The target was a Zn-ribbon domain-containing OB-fold protein from Halobacteria: MSDTTKPDAPEPSNATQEYWKATTEDQLVLPYCLDCEDYFFYPRGYCPNCMSANIEYREASGEAELVSYTTVYRPPAPSLQERAPYINAIVRLEEGVQMMSNIEAESEEHLEVGMPVEVTFVETSGEYKLPYFEPAGGE

The starting binder was a nanobody (VHH) of 117 residues: EVQLVESGGGLVQTGGSLRLSCTASGSILVFQIMGWYRQVPGTQYELVAGINLKDVTRYEDSVKGRFTISRDNAKNTLYLQMNSLKPEDTGMYYCAGEYIGQLRESWGQGTQVTVSS

Folding the sequences together gives this model.
């Protein structure tokens, strides 16, 4: 099985256009609710806490903490089976928002809950990239 | 994936009322926001009414005071009560939910609302 299979390109919506456009420049942006004065993850035009439309997008640092991870060997969708095995994860961004993503690592052998990870942009079959995460290169 | 199915659309005269229902195949608590959307011709969907997990609501300005969104978590159903309907309310109405923590949505297939003058 080849590890070089590119993920499918995302299909942006009106609400997610700015998020996906930023990935083409290797930037992670997050919506920020000006009324709640806090970030949220799902990049749409309304805050999920207060339903306000007073939203702006801000560049995130890309720094995160690994919350959980699992290696997916047999995903339920046939389209995902060509990319298995892959490491699915929840990360907590420095900005306080959790997101689901994948970890770019050969295996979960050196992963630990709580370790620092940083965003890495993975090319897709289209123009947009996916913000995956990798162990932080603190070296 | 949670499937959403709308019902309750139809033909009604100006000033009339309709109640739309959106029944989910699973728990609607997997969505951080659910809403009713209508398609603007030639463009993407716009939010008519939305509701979050804390029952905070948002309405498009043109429907405020006339439409009421609500949900029944036990029945996994979202509702839109539409009163004082106007011809400009005519359109295809879709139920949608945005999953917590994911860049993913579920959408229904839509129900037609037609308001005659």
């Amino acid at each position: 099985m080849s590890d070089t299979t590119k993920p499918d390109a995302p299909e942006p919506s009106n609400a997610t256009q700015e998020y996906w456009k930023a990935t083409t420049e290797d930037q992670l942006v997050l919506p920020y609710c000006l009324d709640c004065e806090d970030y949220f993850f799902y990049p749409r035009g309304y805050c999920p806490n207060c339903m306000s439309a007073n939203i702006e997008y801000r560049e995130a640092s890309g720094e995160a903490e690994l919350v959980s991870y699992t290696t997916v060997y047999r995903p339920p969708a046939p389209s995902l089976q060509e990319r298995a095995p892959y490491i699915n994860a929840i990360v907590r961004l420095e900005e306080g928002v959790q997101m689901m993503s994948n970890i770019e690592a050969e295996s979960e052998e050196h992963l630990e809950v709580g370790m620092p990870v940083e965003v890495t942009f993975v090319e897709t079959s289209g123009e947009y990239k996916l913000p995956y995460f990798e162990p932080a290169g603190g070296e | 994936e949670v499937q959403l199915v709308e019902s309750g659309g139809g033909l009604v005269q100006t000033g009339g009322s309709l109640r739309l229902s959106c029944t989910a195949s699973g728990s609607i608590l997997v969505f951080q926001i659910m809403g009713w959307y209508r398609q603007v011709p030639g463009t993407q969907y716009e939010l008519v009414a939305g509701i979050n997990l804390k029952d905070v609501t948002r309405y498009e300005d043109s429907v405020k005071g006339r439409f009421t969104i609500s949900r029944d978590n036990a029945k996994n159903t979202l509702y839109l009560q539409m009163n004082s309907l106007k011809p400009e309310d005519t359109g295809m109405y879709y139920c949608a939910g945005e999953y917590i923590g994911q860049l993913r949505e579920s959408w229904g297939q839509g129900t037609q609302v037609t308001v005659s003058s």

The site centred on target loop residues between Phe41 and Ala53, including exposed aromatic rings, the charged Arg44 and the nonpolar Pro48 and Met51. The nanobody's CDR1 and CDR2 gathered around target Pro48 and Met51, while CDR3 reached target Arg44 and an aromatic patch that included the helical Tyr19 and Trp20. Numbering runs sequentially along each chain and follows no antibody scheme. All structures and binding outcomes here were predicted, and none was measured.

The starting design served as the current lead for the first candidate, E105V, which replaced a CDR3 glutamate that only grazed target Ser13 and Tyr42. The replacement was expected to hurt binding and was dropped. Valine still grazed target Tyr42. Binder Ile33 and Tyr37 gained loop contacts, while binder Leu103 lost target Tyr19. These mixed shifts did not clearly explain the result.

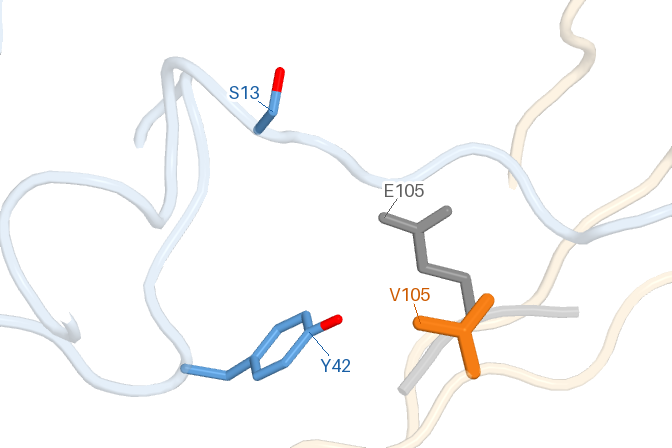
E105V is shown with the old side chain in gray, the new one in orange, and target Ser13 and Tyr42 in blue. Only one of the repeated predictions is pictured each time, with dashes for its possible hydrogen bonds; the text counts only contacts that most of the models share.

I33D and R58M were tried together. In CDR1, Ile33 had rested on target Pro48 and Met51. In CDR2, Arg58 had lain against target Tyr46, Met51 and Ala53 and hydrogen-bonded to the Met51 backbone. The pair was expected to hurt greatly, and the lead stood. No reliable complex emerged. A charge against a nonpolar surface or the loss of arginine's hydrogen bond could have been responsible, but the effects were not separable.

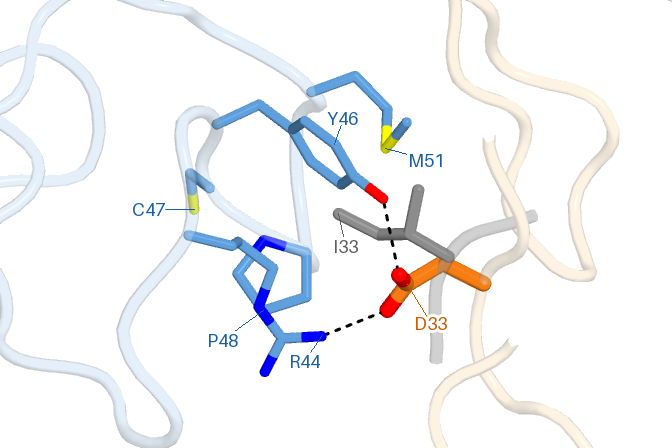
I33D is shown with target Arg44, Tyr46, Cys47, Pro48 and Met51.

The next candidate combined N52L with E105N. Asn52 in CDR2 had hydrogen-bonded to the backbone of target Pro48 and Asn49 and touched Met51, whereas binder Glu105 had made only glancing contact. This candidate was set aside, as it was expected to hurt binding badly. The nanobody could not be placed with confidence, and neither replacement could be blamed alone.

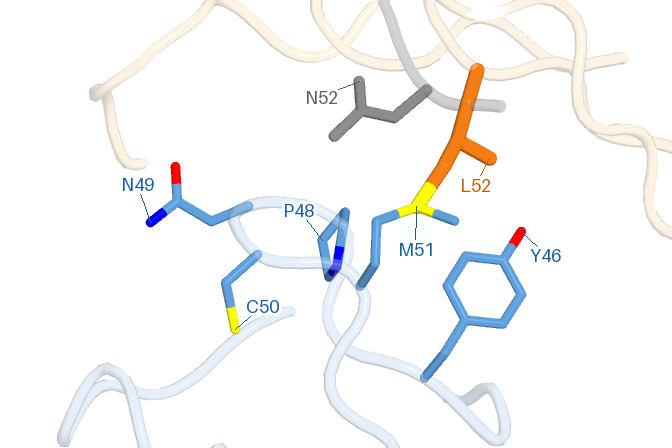
N52L is shown with target Tyr46, Pro48, Asn49, Cys50 and Met51.

I51V and V56T changed CDR2, where Ile51 had brushed target Met51 and Val56 had sat against target Cys50 and Met51. Little change in binding was expected, and the lead was retained. Both new residues kept the old contacts, and binder Gly101 and Gln102 picked up target Met100. Threonine resembles valine in shape, which probably let it cover the same surface.

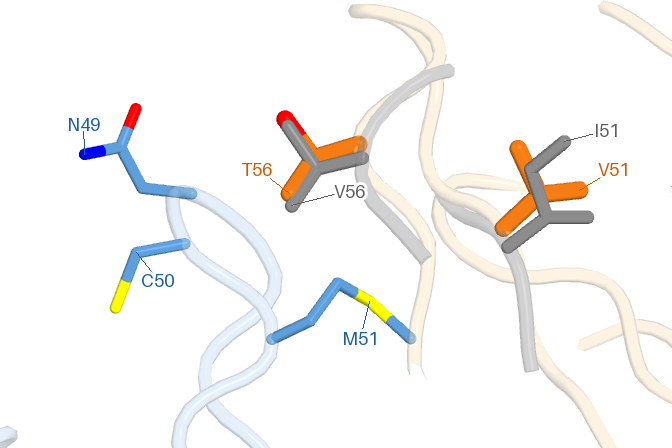
V56T and I51V are shown with target Asn49, Cys50 and Met51.

In CDR3, G101Y was paired with L103I. Gly101 had scarcely reached target Met100, and Leu103 had nestled among target Tyr19, Trp20, Phe41, Tyr42 and Pro43. The pair was expected to help, and this candidate became the current lead. Ile103 kept leucine's partners. Tyr101 lay against target strand residues Ile90, Gln98 and Met99, hydrogen-bonded to Gln98 and formed a backbone-to-backbone hydrogen bond with Met100, which binder Gln102 also touched. The added strand coverage was a plausible source of the gain, although this candidate did not isolate it.

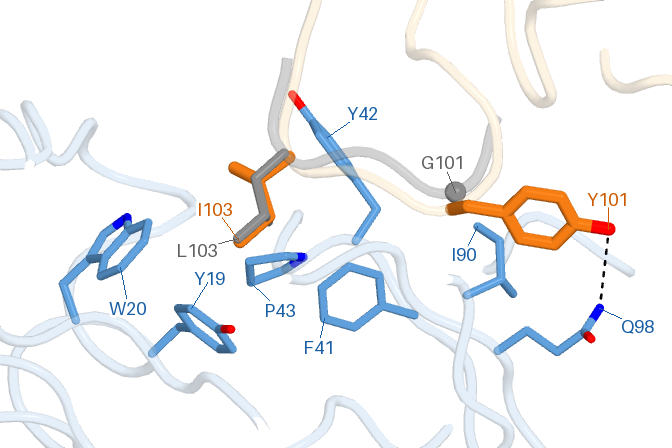
L103I and G101Y are shown with target Tyr19, Trp20, Phe41, Tyr42, Pro43, Ile90 and Gln98.

N52D put a carboxylate in place of the amide that had hydrogen-bonded to the backbone of target Pro48 and Asn49. It was expected to hurt severely and was not kept. No dependable binding arrangement was found. Aspartate's side chain cannot donate a hydrogen bond, and its charge was probably poorly tolerated near the loop's backbone carbonyls.

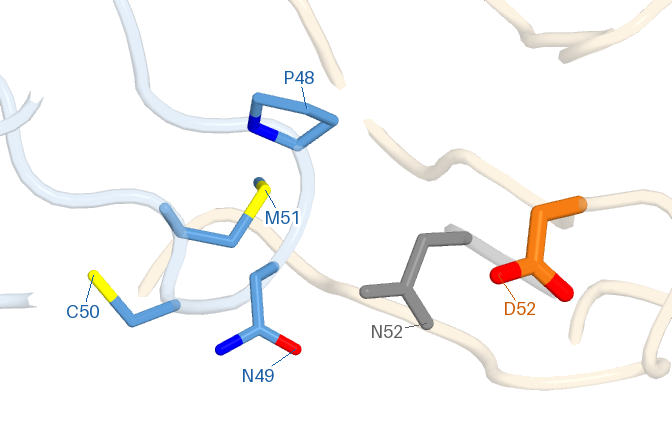
N52D is shown with target Pro48, Asn49, Cys50 and Met51.

Y101V exchanged the ring lying on target Ile90, Gln98 and Met99 for a short, branched side chain. Tyrosine stayed, because valine was expected to hurt. Val101 touched target Gln98, Met99 and Met100 and kept the backbone hydrogen bond, but it neither reached Ile90 nor hydrogen-bonded to Gln98. It was probably too small to cover the strand surface.

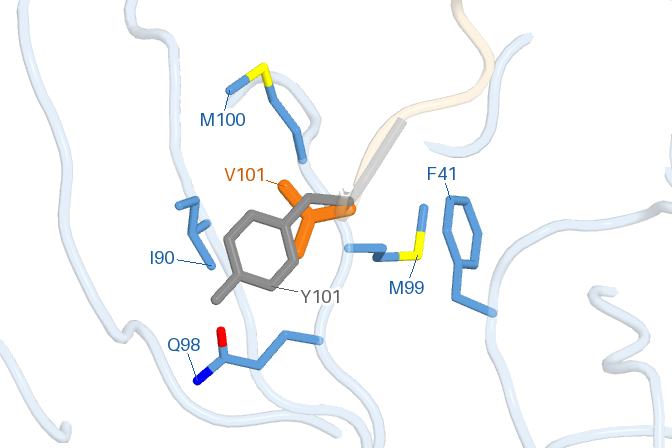
Y101V is shown with target Phe41, Ile90, Gln98, Met99 and Met100.

R58Y replaced the CDR2 arginine that lay along target Tyr46 and Met51 and hydrogen-bonded to the Met51 backbone. Expected to hurt binding, it was discarded. Tyrosine preserved the packing without the hydrogen bond, suggesting that the polar end of arginine contributed something the ring did not supply.

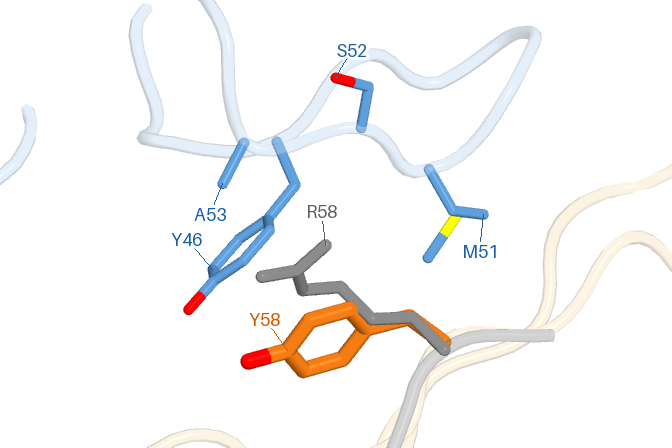
R58Y is shown with target Tyr46, Met51, Ser52 and Ala53.

With N52T, threonine took the place of the asparagine bonded to the backbone of target Pro48 and Asn49. This replacement was expected to help and entered the current lead. Thr52 rested against target Pro48 and Met51 without those hydrogen bonds, and binder Tyr101 lost its hydrogen bond to target Gln98. A compact, uncharged side chain with a methyl group may have suited this nonpolar spot better than the amide did.

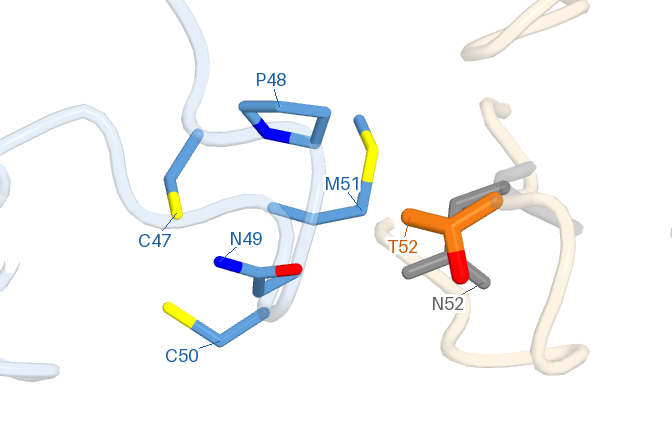
N52T is shown with target Cys47, Pro48, Asn49, Cys50 and Met51.

R104G removed a CDR3 side chain that had only skimmed target Tyr42. It was expected to hurt a great deal, so arginine remained. Glycine made no consistent target contact, and binder Tyr101 lost its packing against target Ile90, Gln98 and Met99. The cost was probably indirect, since glycine's flexibility could have loosened the loop that positioned the tyrosine.

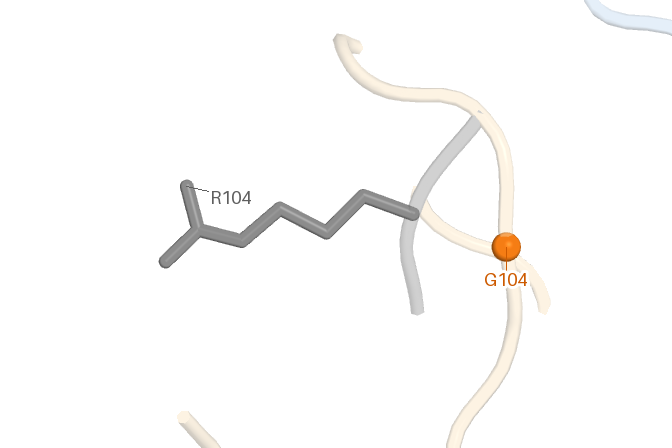
R104G is shown with no target residue close enough to be drawn.

E98D shortened the CDR3 acid that touched target Tyr42 and Arg44 and formed a salt bridge with the latter. The shorter residue was expected to help, and the current lead took it on. Asp98 kept the same contacts, while binder Tyr101 regained its hydrogen bond to target Gln98. Aspartate may have held the salt bridge with less side-chain freedom to lose, though the contacts did not establish this.

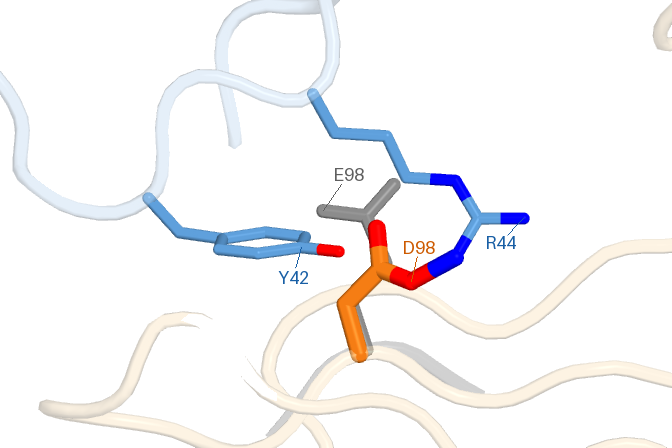
E98D is shown with target Tyr42 and Arg44.

I103M altered the CDR3 residue then surrounded by target Thr16, Tyr19, Trp20, Phe41, Tyr42 and Pro43. Methionine was expected to hurt and was not adopted. It touched the same residues, so the contacts offered no explanation. A stiffer, branched side chain may simply have fitted the aromatic patch better.

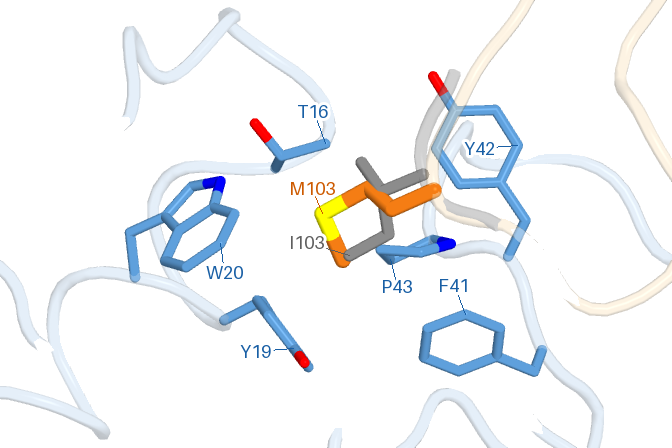
I103M is shown with target Thr16, Tyr19, Trp20, Phe41, Tyr42 and Pro43.

Y101V was tried again, now alongside binder Thr52 and Asp98. The tyrosine still covered target Ile90, Gln98 and Met99, with hydrogen bonds to Gln98 and the Met100 backbone. Here the replacement was expected to hurt sharply, and it was rejected. Val101 gave up the strand contacts and made a backbone hydrogen bond to target Tyr42. Binder Gln32 and Arg58 lost hydrogen bonds to the target backbone at Phe41 and Met51, respectively, and binder Tyr37 came away from target Arg44. The ring may therefore have helped to seat the whole nanobody.

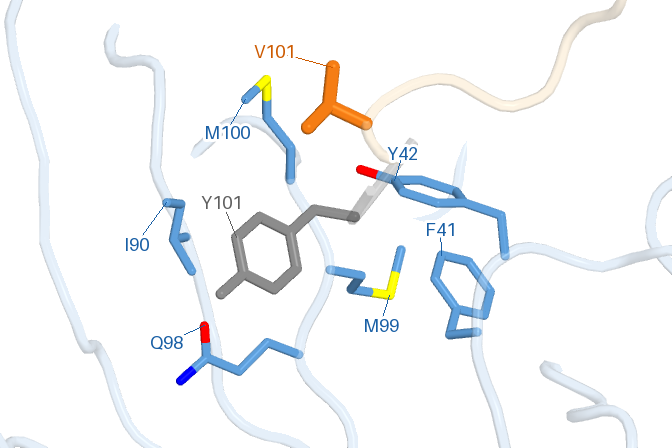
Y101V is shown with target Phe41, Tyr42, Ile90, Gln98, Met99 and Met100.

R58L placed leucine where arginine had touched target Tyr46 and Met51 and bonded to the Met51 backbone. The lead was unchanged, as leucine was expected to hurt considerably. The packing survived but the hydrogen bond did not, and a new one from binder Lys54 to target Asn49 evidently failed to compensate. As with tyrosine here, packing alone appeared insufficient.

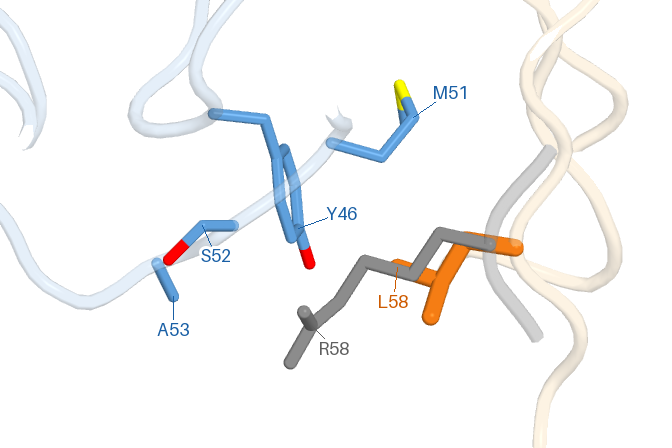
R58L is shown with target Tyr46, Met51, Ser52 and Ala53.

E105W replaced a CDR3 glutamate that by this stage formed a salt bridge with target Arg44. It was expected to hurt and went no further. Tryptophan lay against target Ala9 and Arg44, but this contact was probably worth less than the charge pairing it displaced.

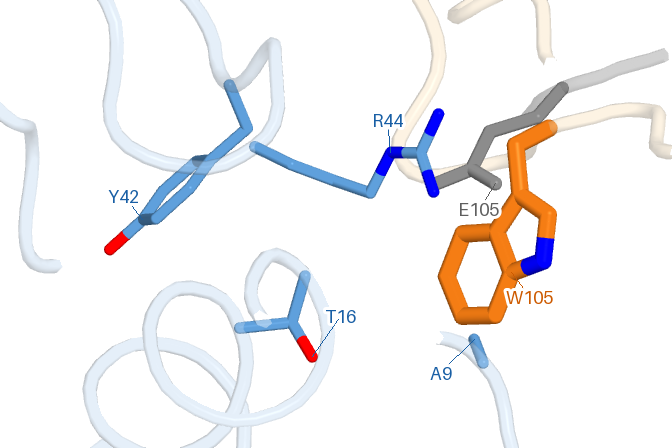
E105W is shown with target Ala9, Thr16, Tyr42 and Arg44.

T52F and E105S together changed the threonine resting on target Pro48 and Met51 and the glutamate paired with target Arg44. The combination was expected to hurt markedly and was abandoned. Its position on the target was uncertain. Crowding by the phenyl ring and removal of the salt bridge were both possible causes.

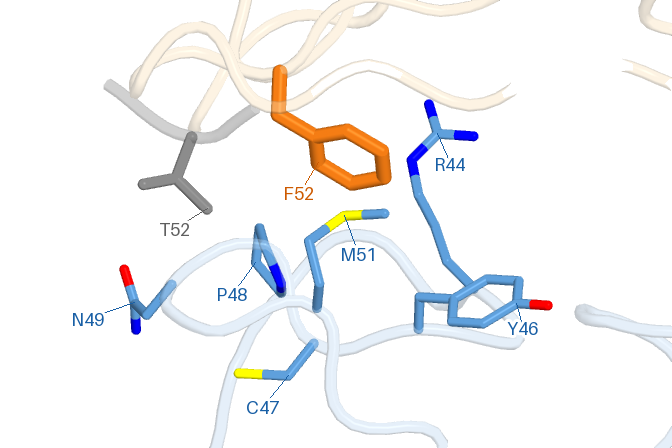
T52F is shown with target Arg44, Tyr46, Cys47, Pro48, Asn49 and Met51.

Y101F removed the hydroxyl from the tyrosine that covered target Ile90, Gln98 and Met99 and hydrogen-bonded to Gln98. It was expected neither to help nor to hurt appreciably, and tyrosine was retained. Phenylalanine kept the packing and the backbone bond to target Met100 but lost the bond to Gln98, which implied that the ring mattered more than the hydroxyl.

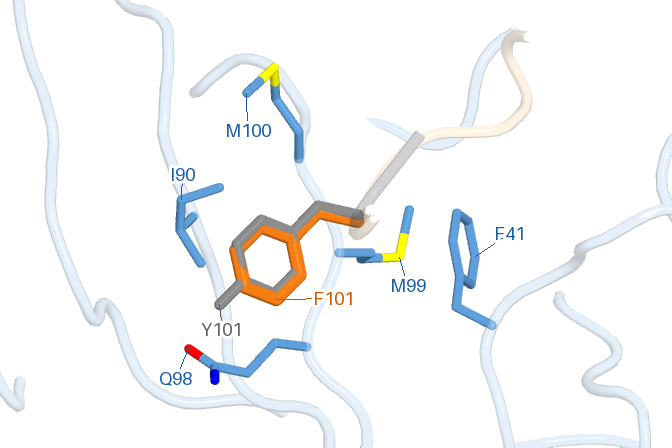
Y101F is shown with target Phe41, Ile90, Gln98, Met99 and Met100.

The best design overall carried N52T, E98D, G101Y and L103I. Together these were expected to help binding greatly relative to the start, and the interface was predicted with confidence. Its sequence was: EVQLVESGGGLVQTGGSLRLSCTASGSILVFQIMGWYRQVPGTQYELVAGITLKDVTRYEDSVKGRFTISRDNAKNTLYLQMNSLKPEDTGMYYCAGDYIYQIRESWGQGTQVTVSS

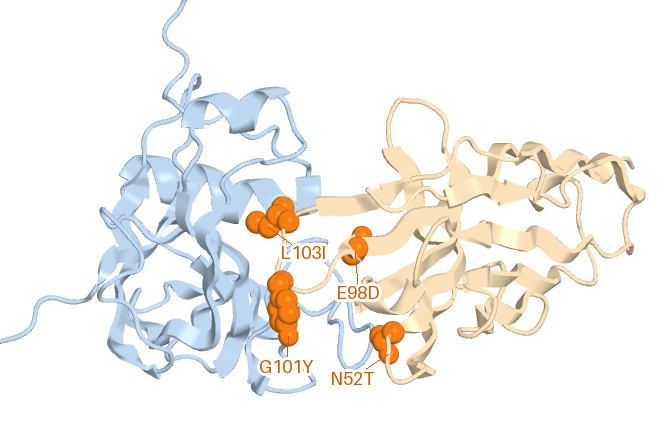
The whole final complex is shown with the target in pale blue, the binder in pale orange and the side chains that differ from the start as orange spheres.

The predictions favored a binder whose CDR3 spanned the target's strands and aromatic patch. Binder position 101 did best with an aromatic ring, tyrosine or phenylalanine, over target Ile90, Gln98 and Met99. Position 103 suited a branched hydrophobic residue beside target Tyr19, Trp20 and Phe41. Acids at binder positions 98 and 105 paired with target Arg44, with aspartate preferred at 98, and binder Arg104 appeared to support the loop despite little direct contact.

Around target Pro48 and Met51, the predictions favored a small, neutral threonine at binder position 52 and an arginine at 58 that could both pack and hydrogen-bond to the target backbone, with binder Ile33 adding nonpolar contact. They disfavored aspartate at 52, tyrosine or leucine at 58, valine at 101, methionine at 103, glycine at 104, and valine or tryptophan at 105. Bulky residues at 52 and an acid at 33 also looked unfavorable, though these were tried only alongside other replacements.